A surface rich in arginine poses a mixed chemical problem: each side chain ends in a positive charge but has a greasy stalk, so it can pair with an acid or lie against a ring. On this target, a (2Fe-2S)-binding protein from Sphingomonadales, the site spread such arginines across helices and strands, among acidic, polar and hydrophobic neighbours.

Target: MTHQSTIESFVAERRLRPICDACVGDYLGLRPEQVAAAANRMARQHALRRFEGRCSGCCTTRIVVEAPLP

Starting antibody Fv: VH: QVQLVQSGAEVKKPGASVKVSCRASGYTFTDDDIHWVRQAPGQGLEWMGWSFPEDGSTNYTQKFQGRVTLTTDTSINTAYMELSRLRPDDTAVYYCAREAFGPEGWPLLDPWGQGTLVTVSS VL: QSVLTQPPSASGSPGQSVTISCTGTSNEFGSYNSVSWYQHHPGKAPKLMIYEVSKRPSGVPDRFSGSKSGNTASLTVSGLQAEDEADYYCNSFIDTSVSVFGGGTKLTVL

Modelled complex:
Amino acid sequence: MTHQSTIESFVAERRLRPICDACVGDYLGLRPEQVAAAANRMARQHALRRFEGRCSGCCTTRIVVEAPLP
Amino acid sequence: QVQLVQSGAEVKKPGASVKVSCRASGYTFTDDDIHWVRQAPGQGLEWMGWSFPEDGSTNYTQKFQGRVTLTTDTSINTAYMELSRLRPDDTAVYYCAREAFGPEGWPLLDPWGQGTLVTVSS
Amino acid sequence: QSVLTQPPSASGSPGQSVTISCTGTSNEFGSYNSVSWYQHHPGKAPKLMIYEVSKRPSGVPDRFSGSKSGNTASLTVSGLQAEDEADYYCNSFIDTSVSVFGGGTKLTVL
């Protein structure tokens, strides 16, 4: 859980711009698998949205995360 | 080197409870859900639920809601499954498994514990 | 609730190939690419053979392969060996939270 709050803050700062686990990991110095575990949990808690979409970082379609709608 | 080691076989009478332990090593115990899956004789694998060691949250399949309690003790890296009001058809091998994620972000179960046989008979 | 359907049995001769199917609905496969396959020998722990539809964990031979088309996932075991005789289960997660197993397929090597 040491990384969850850092990921949450990063995703919140991006507002409604979805970003994939790999790009989050590149920015935060985490492996994609670490991001995935934390992001999946936050999605279960409704602290972020997790879905298949176009990544705003690498522009490929994959699993992305986004802040919840206001 | 991730390993889950379960407690030994149990024999119980109908109406009793059983508590199976699952000791984790080789990873940060609080990072990942622990799932419980059982297999009755001649049957397939049946998912029971998961617990999250960090905050104690759980999710149970409806079939076991009210009879199963999943807990963890982070001081000894151990997850527990307790099943109450046992019936003979609860005779099964009970497995714990760690939830992990692949590089595309989808969940999977790896590794599994060796299994614990619980026999419920009069 | 949703059920993953597998044939109850499959068989092949040593050196041949066998494909085991796993059919769900869009509810079970609504989580894109969460399909896994587990090999289970009686008396042992289940072993992960395939995850994310087609990926193999380290140590699993490349004669095990997976695919998915529509609502049907497939496990193919080529070059059958006696040790491949086991029960095989497909698995998926609904909404990445609830795990669902198929009924299992008993693979016999003739």

All structures and outcomes here were computed, and remain unverified by experiment. H: and L: mark the antibody's heavy and light chains, each numbered sequentially, and residues without a prefix belong to the target.

At the start, H:D33, H:W50, H:F52 and H:E99 gathered around the helical arginines R41 and R44, while CDR-H3 reached from A36 to the strand residues R50 and I63. Each step altered the best design so far and was compared with it, and only predicted improvements were carried forward.

## Step 1: A serine in CDR-L3

L:S97G removed the side chain of a serine that only grazed R44. The modelled complex seemed more loosely bound, and the variant had no reliable placement on the target. So faint a contact hardly explains the loss, though glycine may have made the loop too flexible.

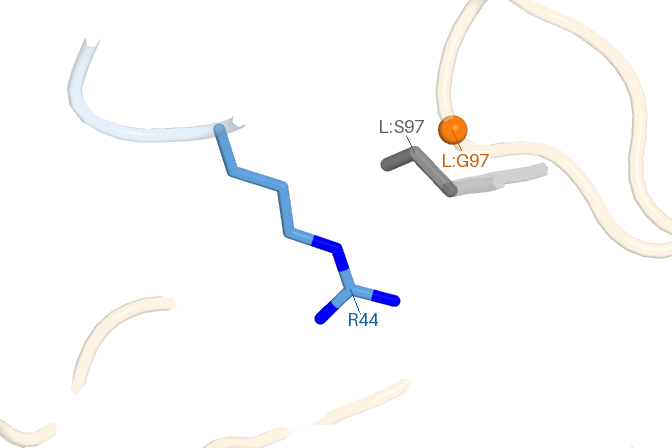
L:S97G near R44, laid onto the earlier design's pose, with the old side chain gray, the new one orange and target residues blue. Each close-up shows one of several predicted models, with close polar atoms joined by dashes; the text counts only contacts that most of the models share.

## Step 2: The CDR-H3 tryptophan

H:W106Y replaced a tryptophan that rested on I63. The binder was predicted to rank far above the starting design, and the swap was kept. Tyrosine hydrogen-bonded to E52 and packed against E52, R62 and I63. Nearby, H:E104 gained packing on R62 and a backbone-to-backbone hydrogen bond with I63, and L:Y32 reached I63. A slimmer ring with a polar tip probably let the loop settle against the strands.

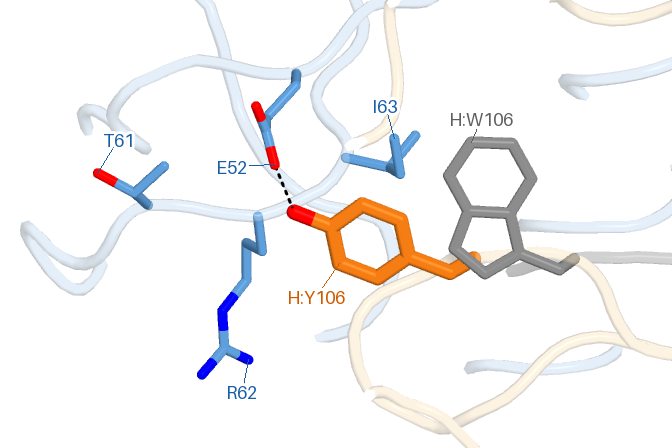
H:W106Y with E52, T61, R62 and I63.

## Step 3: Two arginines and an asparagine

H:T30R/H:Y106N/L:S31R changed the new tyrosine, along with residues that brushed R41 (H:T30) and E52 (L:S31). The computed outcome was strongly negative for binding. Asparagine scarcely reached I63, neither arginine gained a firm contact, and H:E104 left R62. Losing the ring was a plausible cause, though the swaps were not separated.

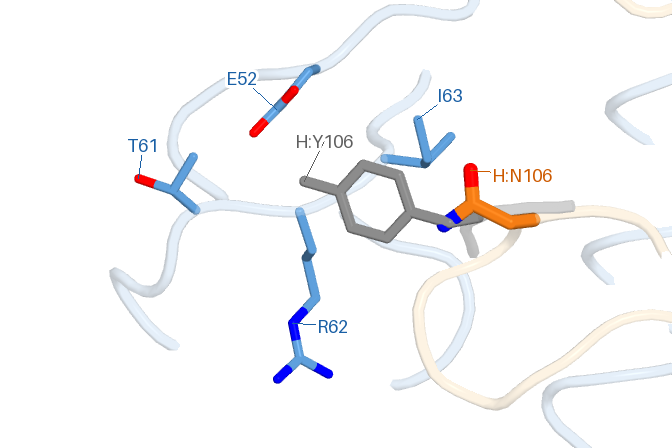
H:Y106N with E52, T61, R62 and I63.

## Step 4: The CDR-H3 glycine

H:G105R added a long side chain where glycine's backbone hydrogen-bonded to R50. Here predicted binding fell sharply, and no dependable pose emerged. With the backbone so close to the target, arginine probably lacked room, and its charge may have opposed R50.

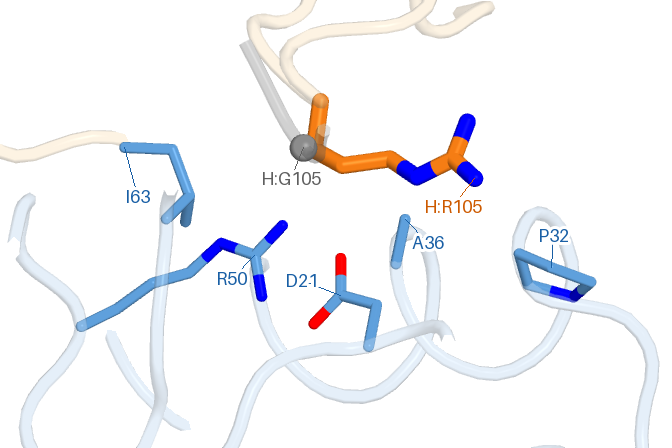
H:G105R with D21, P32, A36, R50 and I63.

## Step 5: An amide in CDR-L1

L:N33Q lengthened an asparagine that made a backbone hydrogen bond with E52. The modelled complex seemed much more loosely bound. Glutamine barely met E52, and H:Y106 lost its packing on R62. One extra methylene apparently disturbed the fit around the tyrosine.

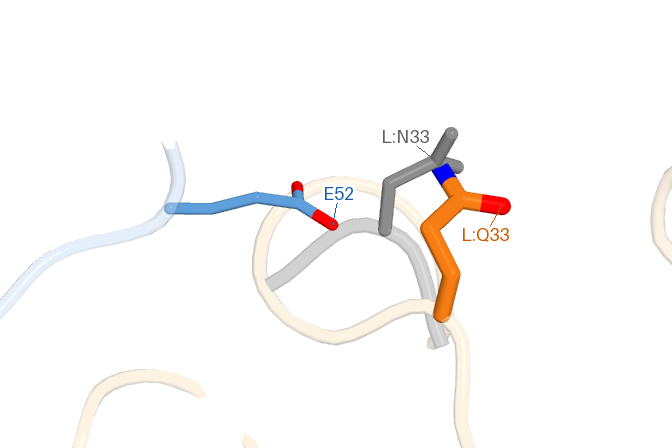
L:N33Q with E52.

## Step 6: Three heavy-chain acids

H:D33E/H:E99Q/H:E104I altered, in order, a salt-bridge partner of R44, a residue now just skimming N40 and R44, and the residue holding R62 and I63. The binder was predicted to rank far below the best design so far. H:E33 bridged both R41 and R44, and H:I104 preserved the contacts at its position, but H:Y106 slipped off E52 and R62, and L:Y32 off I63. Gains on the helix seemingly came at the strands' expense, with no single swap clearly responsible.

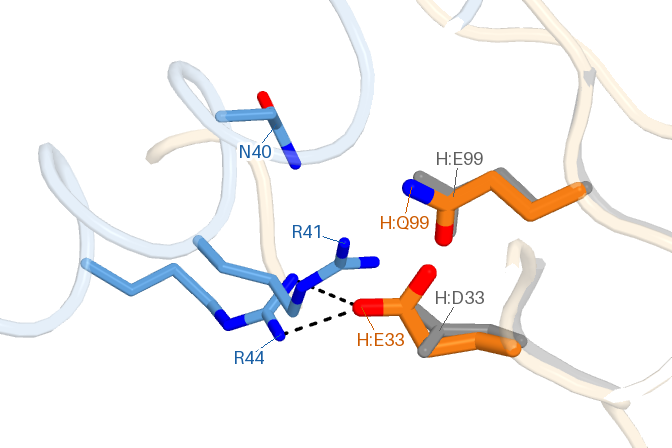
H:D33E/H:E99Q with N40, R41 and R44, the old binder laid onto the new pose.

## Step 7: Trading acids and rings

H:D33A/H:E54Y/H:F101D changed the aspartate paired with R44, a glutamate at the edge of R41, and a phenylalanine lying on A36 and N40. The computed effect on binding was heavily negative, and the variant could not be placed with confidence. Removing a salt bridge and putting charge against an alanine could each have hurt.

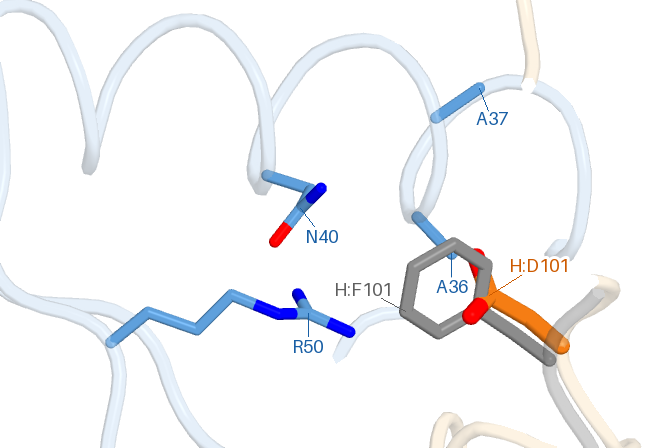
H:F101D with A36, A37, N40 and R50, laid onto the earlier design's pose.

## Step 8: The CDR-H2 phenylalanine

H:F52D put an acid in place of a ring that leaned on R41. Here predicted binding rose, and the swap was kept. Aspartate formed salt bridges with both R41 and R44. H:E54 and H:T30 also engaged R41, although L:T96 lost a backbone hydrogen bond with R44. Pairing with both charges was apparently worth more than covering one arginine.

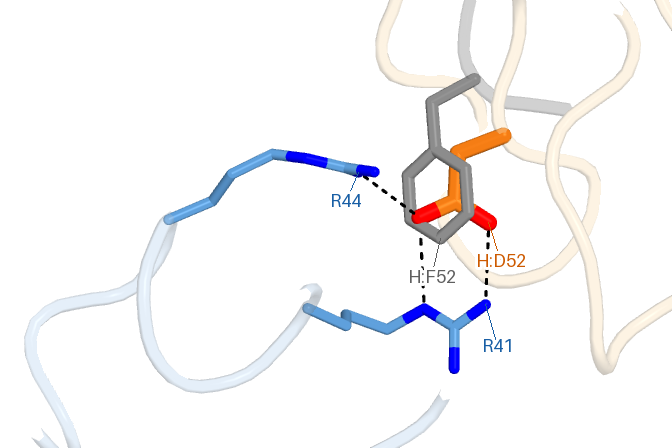
H:F52D with R41 and R44.

## Step 9: Three swaps facing the strands

H:E104Q/H:G105L/L:N33D changed the residue on R62 and I63, the glycine bonded to R50, and an asparagine now only lightly touching E52. The complex was predicted to be far more loosely bound, with no trustworthy pose. As in step 4, a side chain at H:105 may not have fitted, but an acid beside E52 could also have been repelled.

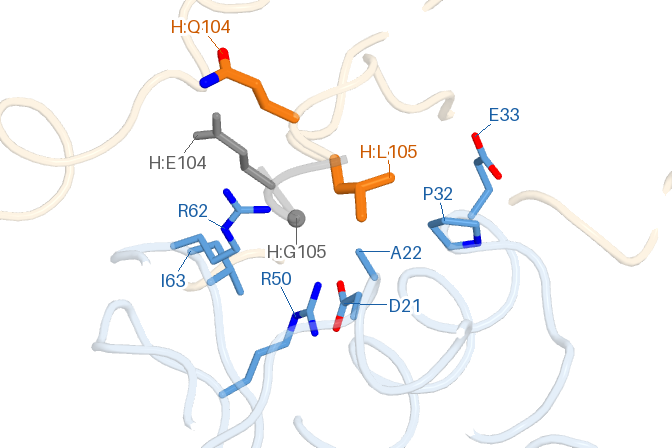
H:E104Q/H:G105L with D21, A22, P32, E33, R50, R62 and I63.

## Step 10: A charge reversal

H:E99R reversed the charge of a glutamate that by now merely brushed N40. The binder was predicted to rank alongside the best design so far. The arginine sat close to the like-charged R44, and H:D31 lost a backbone hydrogen bond with R41. The surrounding acids may have softened the repulsion.

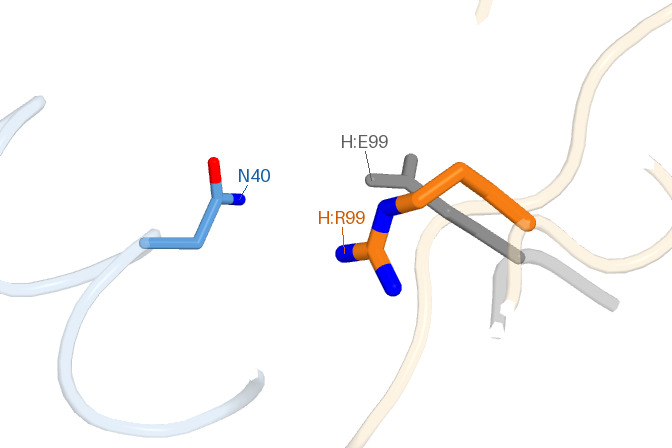
H:E99R with N40.

## Step 11: A valine in CDR-L3

L:V98T gave a hydroxyl to a position with no lasting target contact. The computed outcome was flat for binding. Threonine also stayed clear of the target, which probably explained the tolerance. Hydrogen bonds appeared elsewhere, from H:D55 to Q45 and from L:T96 to N40 and R44, without evident benefit.

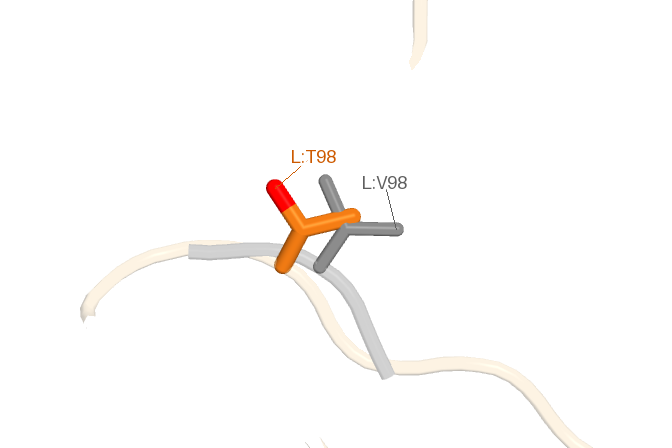
L:V98T, with no target residue near enough to draw.

## Step 12: A branched side chain at H:106

H:Y106I replaced the tyrosine that bonded to E52 and packed on E52, R62 and I63. Here predicted binding dropped steeply. Isoleucine hardly touched I63, and H:E104 lost its R62 packing and its backbone bond with I63, though it gained a salt bridge with R62. The branched side chain was probably too short to span the patch.

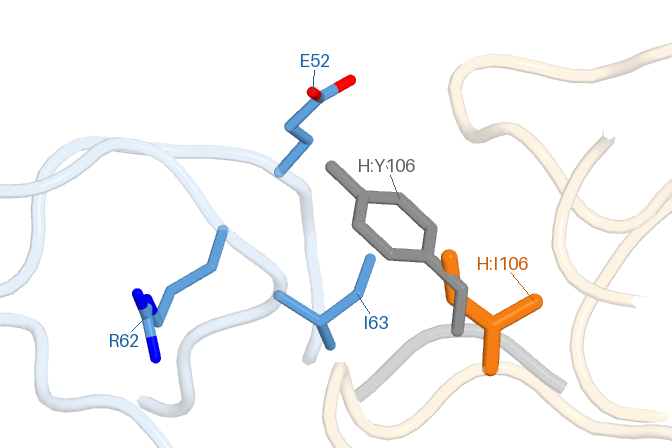
H:Y106I with E52, R62 and I63.

## Step 13: A flexible side chain at H:106

H:Y106M exchanged the same tyrosine, with its hold on E52, R62 and I63, for methionine. The modelled complex seemed far more loosely bound. Methionine packed on I63 alone, and H:E104 again lost its packing and backbone bond. Hydrophobic contact with I63 was apparently not enough.

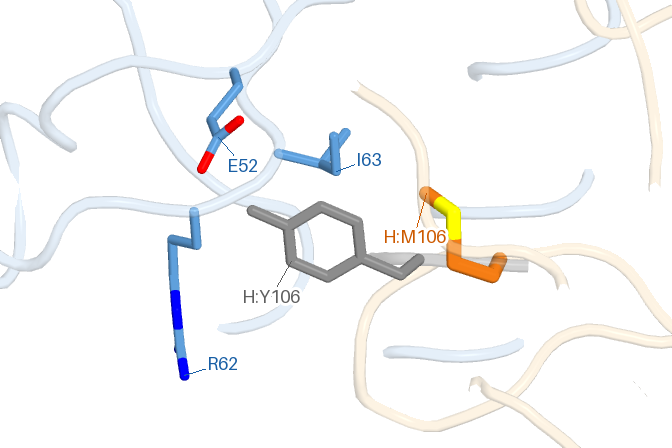
H:Y106M with E52, R62 and I63.

## Step 14: Both CDR3 loops

H:E99R/H:P107Q/L:T96V changed a glutamate and a threonine that each grazed N40, plus a proline with no stable target contact. The binder was predicted to rank above the best design so far, and all three swaps were kept. L:V96 made a backbone hydrogen bond with N40 and packed on N40, A43, R44 and R50. H:Q107 only skimmed N40, and H:R99 again lay near R44. Valine's fit among alanine and the arginine stalks was an attractive explanation. However, only H:E99R had been tried alone, with a flat prediction, so the credit could not be assigned.

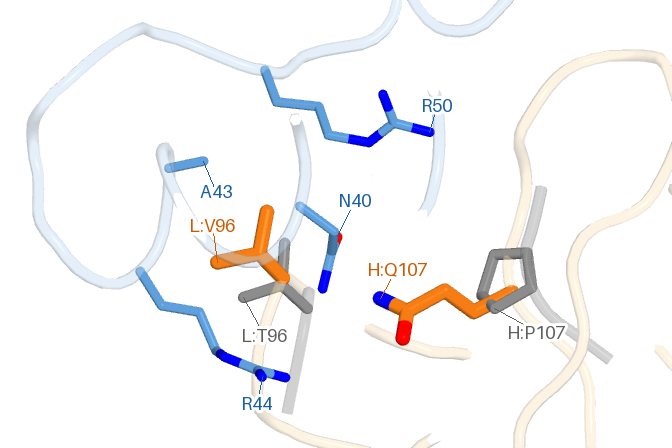
L:T96V/H:P107Q with N40, A43, R44 and R50.

## Step 15: A lysine in CDR-L1

L:S31K placed a positive charge where serine faintly touched E52. The computed effect on binding was neutral. Lysine came no closer to a salt bridge, and probably remained mostly in solvent.

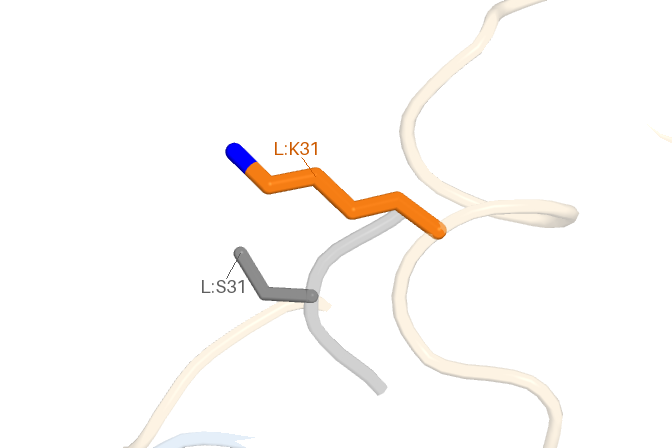
L:S31K, the old binder laid onto the new pose, with no target residue near enough to draw.

## Step 16: A larger ring at H:106

H:Y106W restored the original residue in place of the tyrosine on E52, R62 and I63. Here predicted binding fell markedly. Tryptophan packed on E52 and I63 but made no hydrogen bond to E52, and neither it nor H:E104 packed on R62. As in step 2, tyrosine's shape and hydroxyl seemed to matter more than ring area.

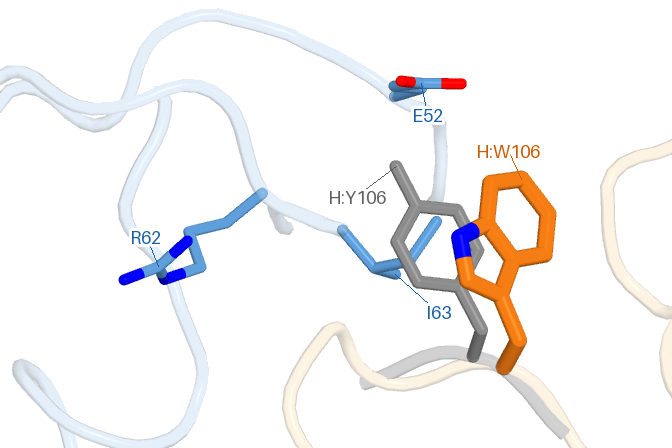
H:Y106W with E52, R62 and I63.

## Step 17: A ring in CDR-L1

L:S31F put phenylalanine in place of the serine at the fringe of E52. The modelled complex seemed just as tightly bound. The ring packed on I63, which H:Y106 and L:Y32 already touched, so it may have had little to add.

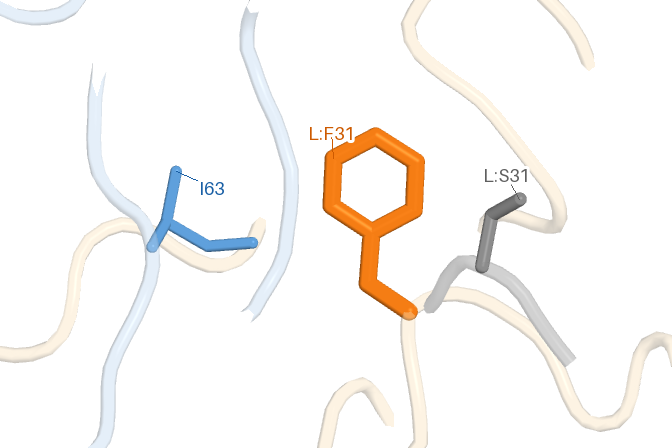
L:S31F with I63, the old binder laid onto the new pose.

## What the predictions favored

The best design came from step 14 and carried H:F52D/H:E99R/H:W106Y/H:P107Q/L:T96V. It was predicted to bind far better than the start, with a confidently modelled interface.

Final design: VH: QVQLVQSGAEVKKPGASVKVSCRASGYTFTDDDIHWVRQAPGQGLEWMGWSDPEDGSTNYTQKFQGRVTLTTDTSINTAYMELSRLRPDDTAVYYCARRAFGPEGYQLLDPWGQGTLVTVSS VL: QSVLTQPPSASGSPGQSVTISCTGTSNEFGSYNSVSWYQHHPGKAPKLMIYEVSKRPSGVPDRFSGSKSGNTASLTVSGLQAEDEADYYCNSFIDVSVSVFGGGTKLTVL

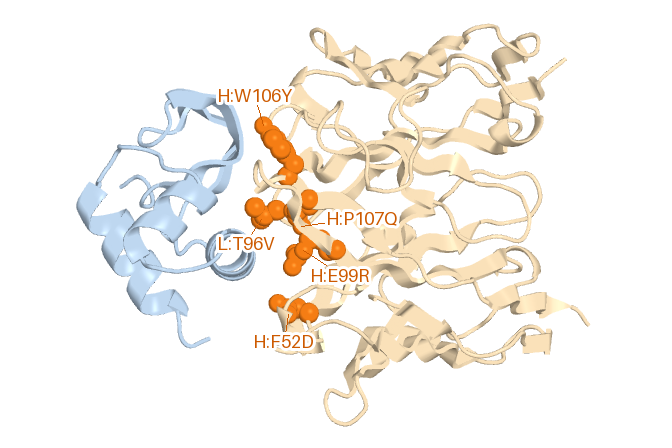
The whole final complex, with the target pale blue, the binder pale orange and side chains that differ from the start as orange spheres.

On the helix, the predictions favored short acids at H:33 and H:52 for R41 and R44, alongside H:W50 on R44 and H:F101 on A36, A37 and N40. A small hydrophobic residue at L:96 appeared to suit the patch around A43, although it was never tested alone. H:99 and L:31 tolerated positive charge, and L:98 a hydroxyl, without predicted gain.

On the strands, they favored tyrosine at H:106, whose ring and hydroxyl together engaged E52, R62 and I63. Around it lay H:E104 with its backbone paired to I63, glycine at H:105 beside R50, and asparagine at L:33 beside E52. The changes to avoid were replacing that tyrosine, adding bulk at H:105, lengthening L:N33 and putting glycine at L:97. Extra contacts on the helix did not rescue predicted binding once the hold on the strands had weakened.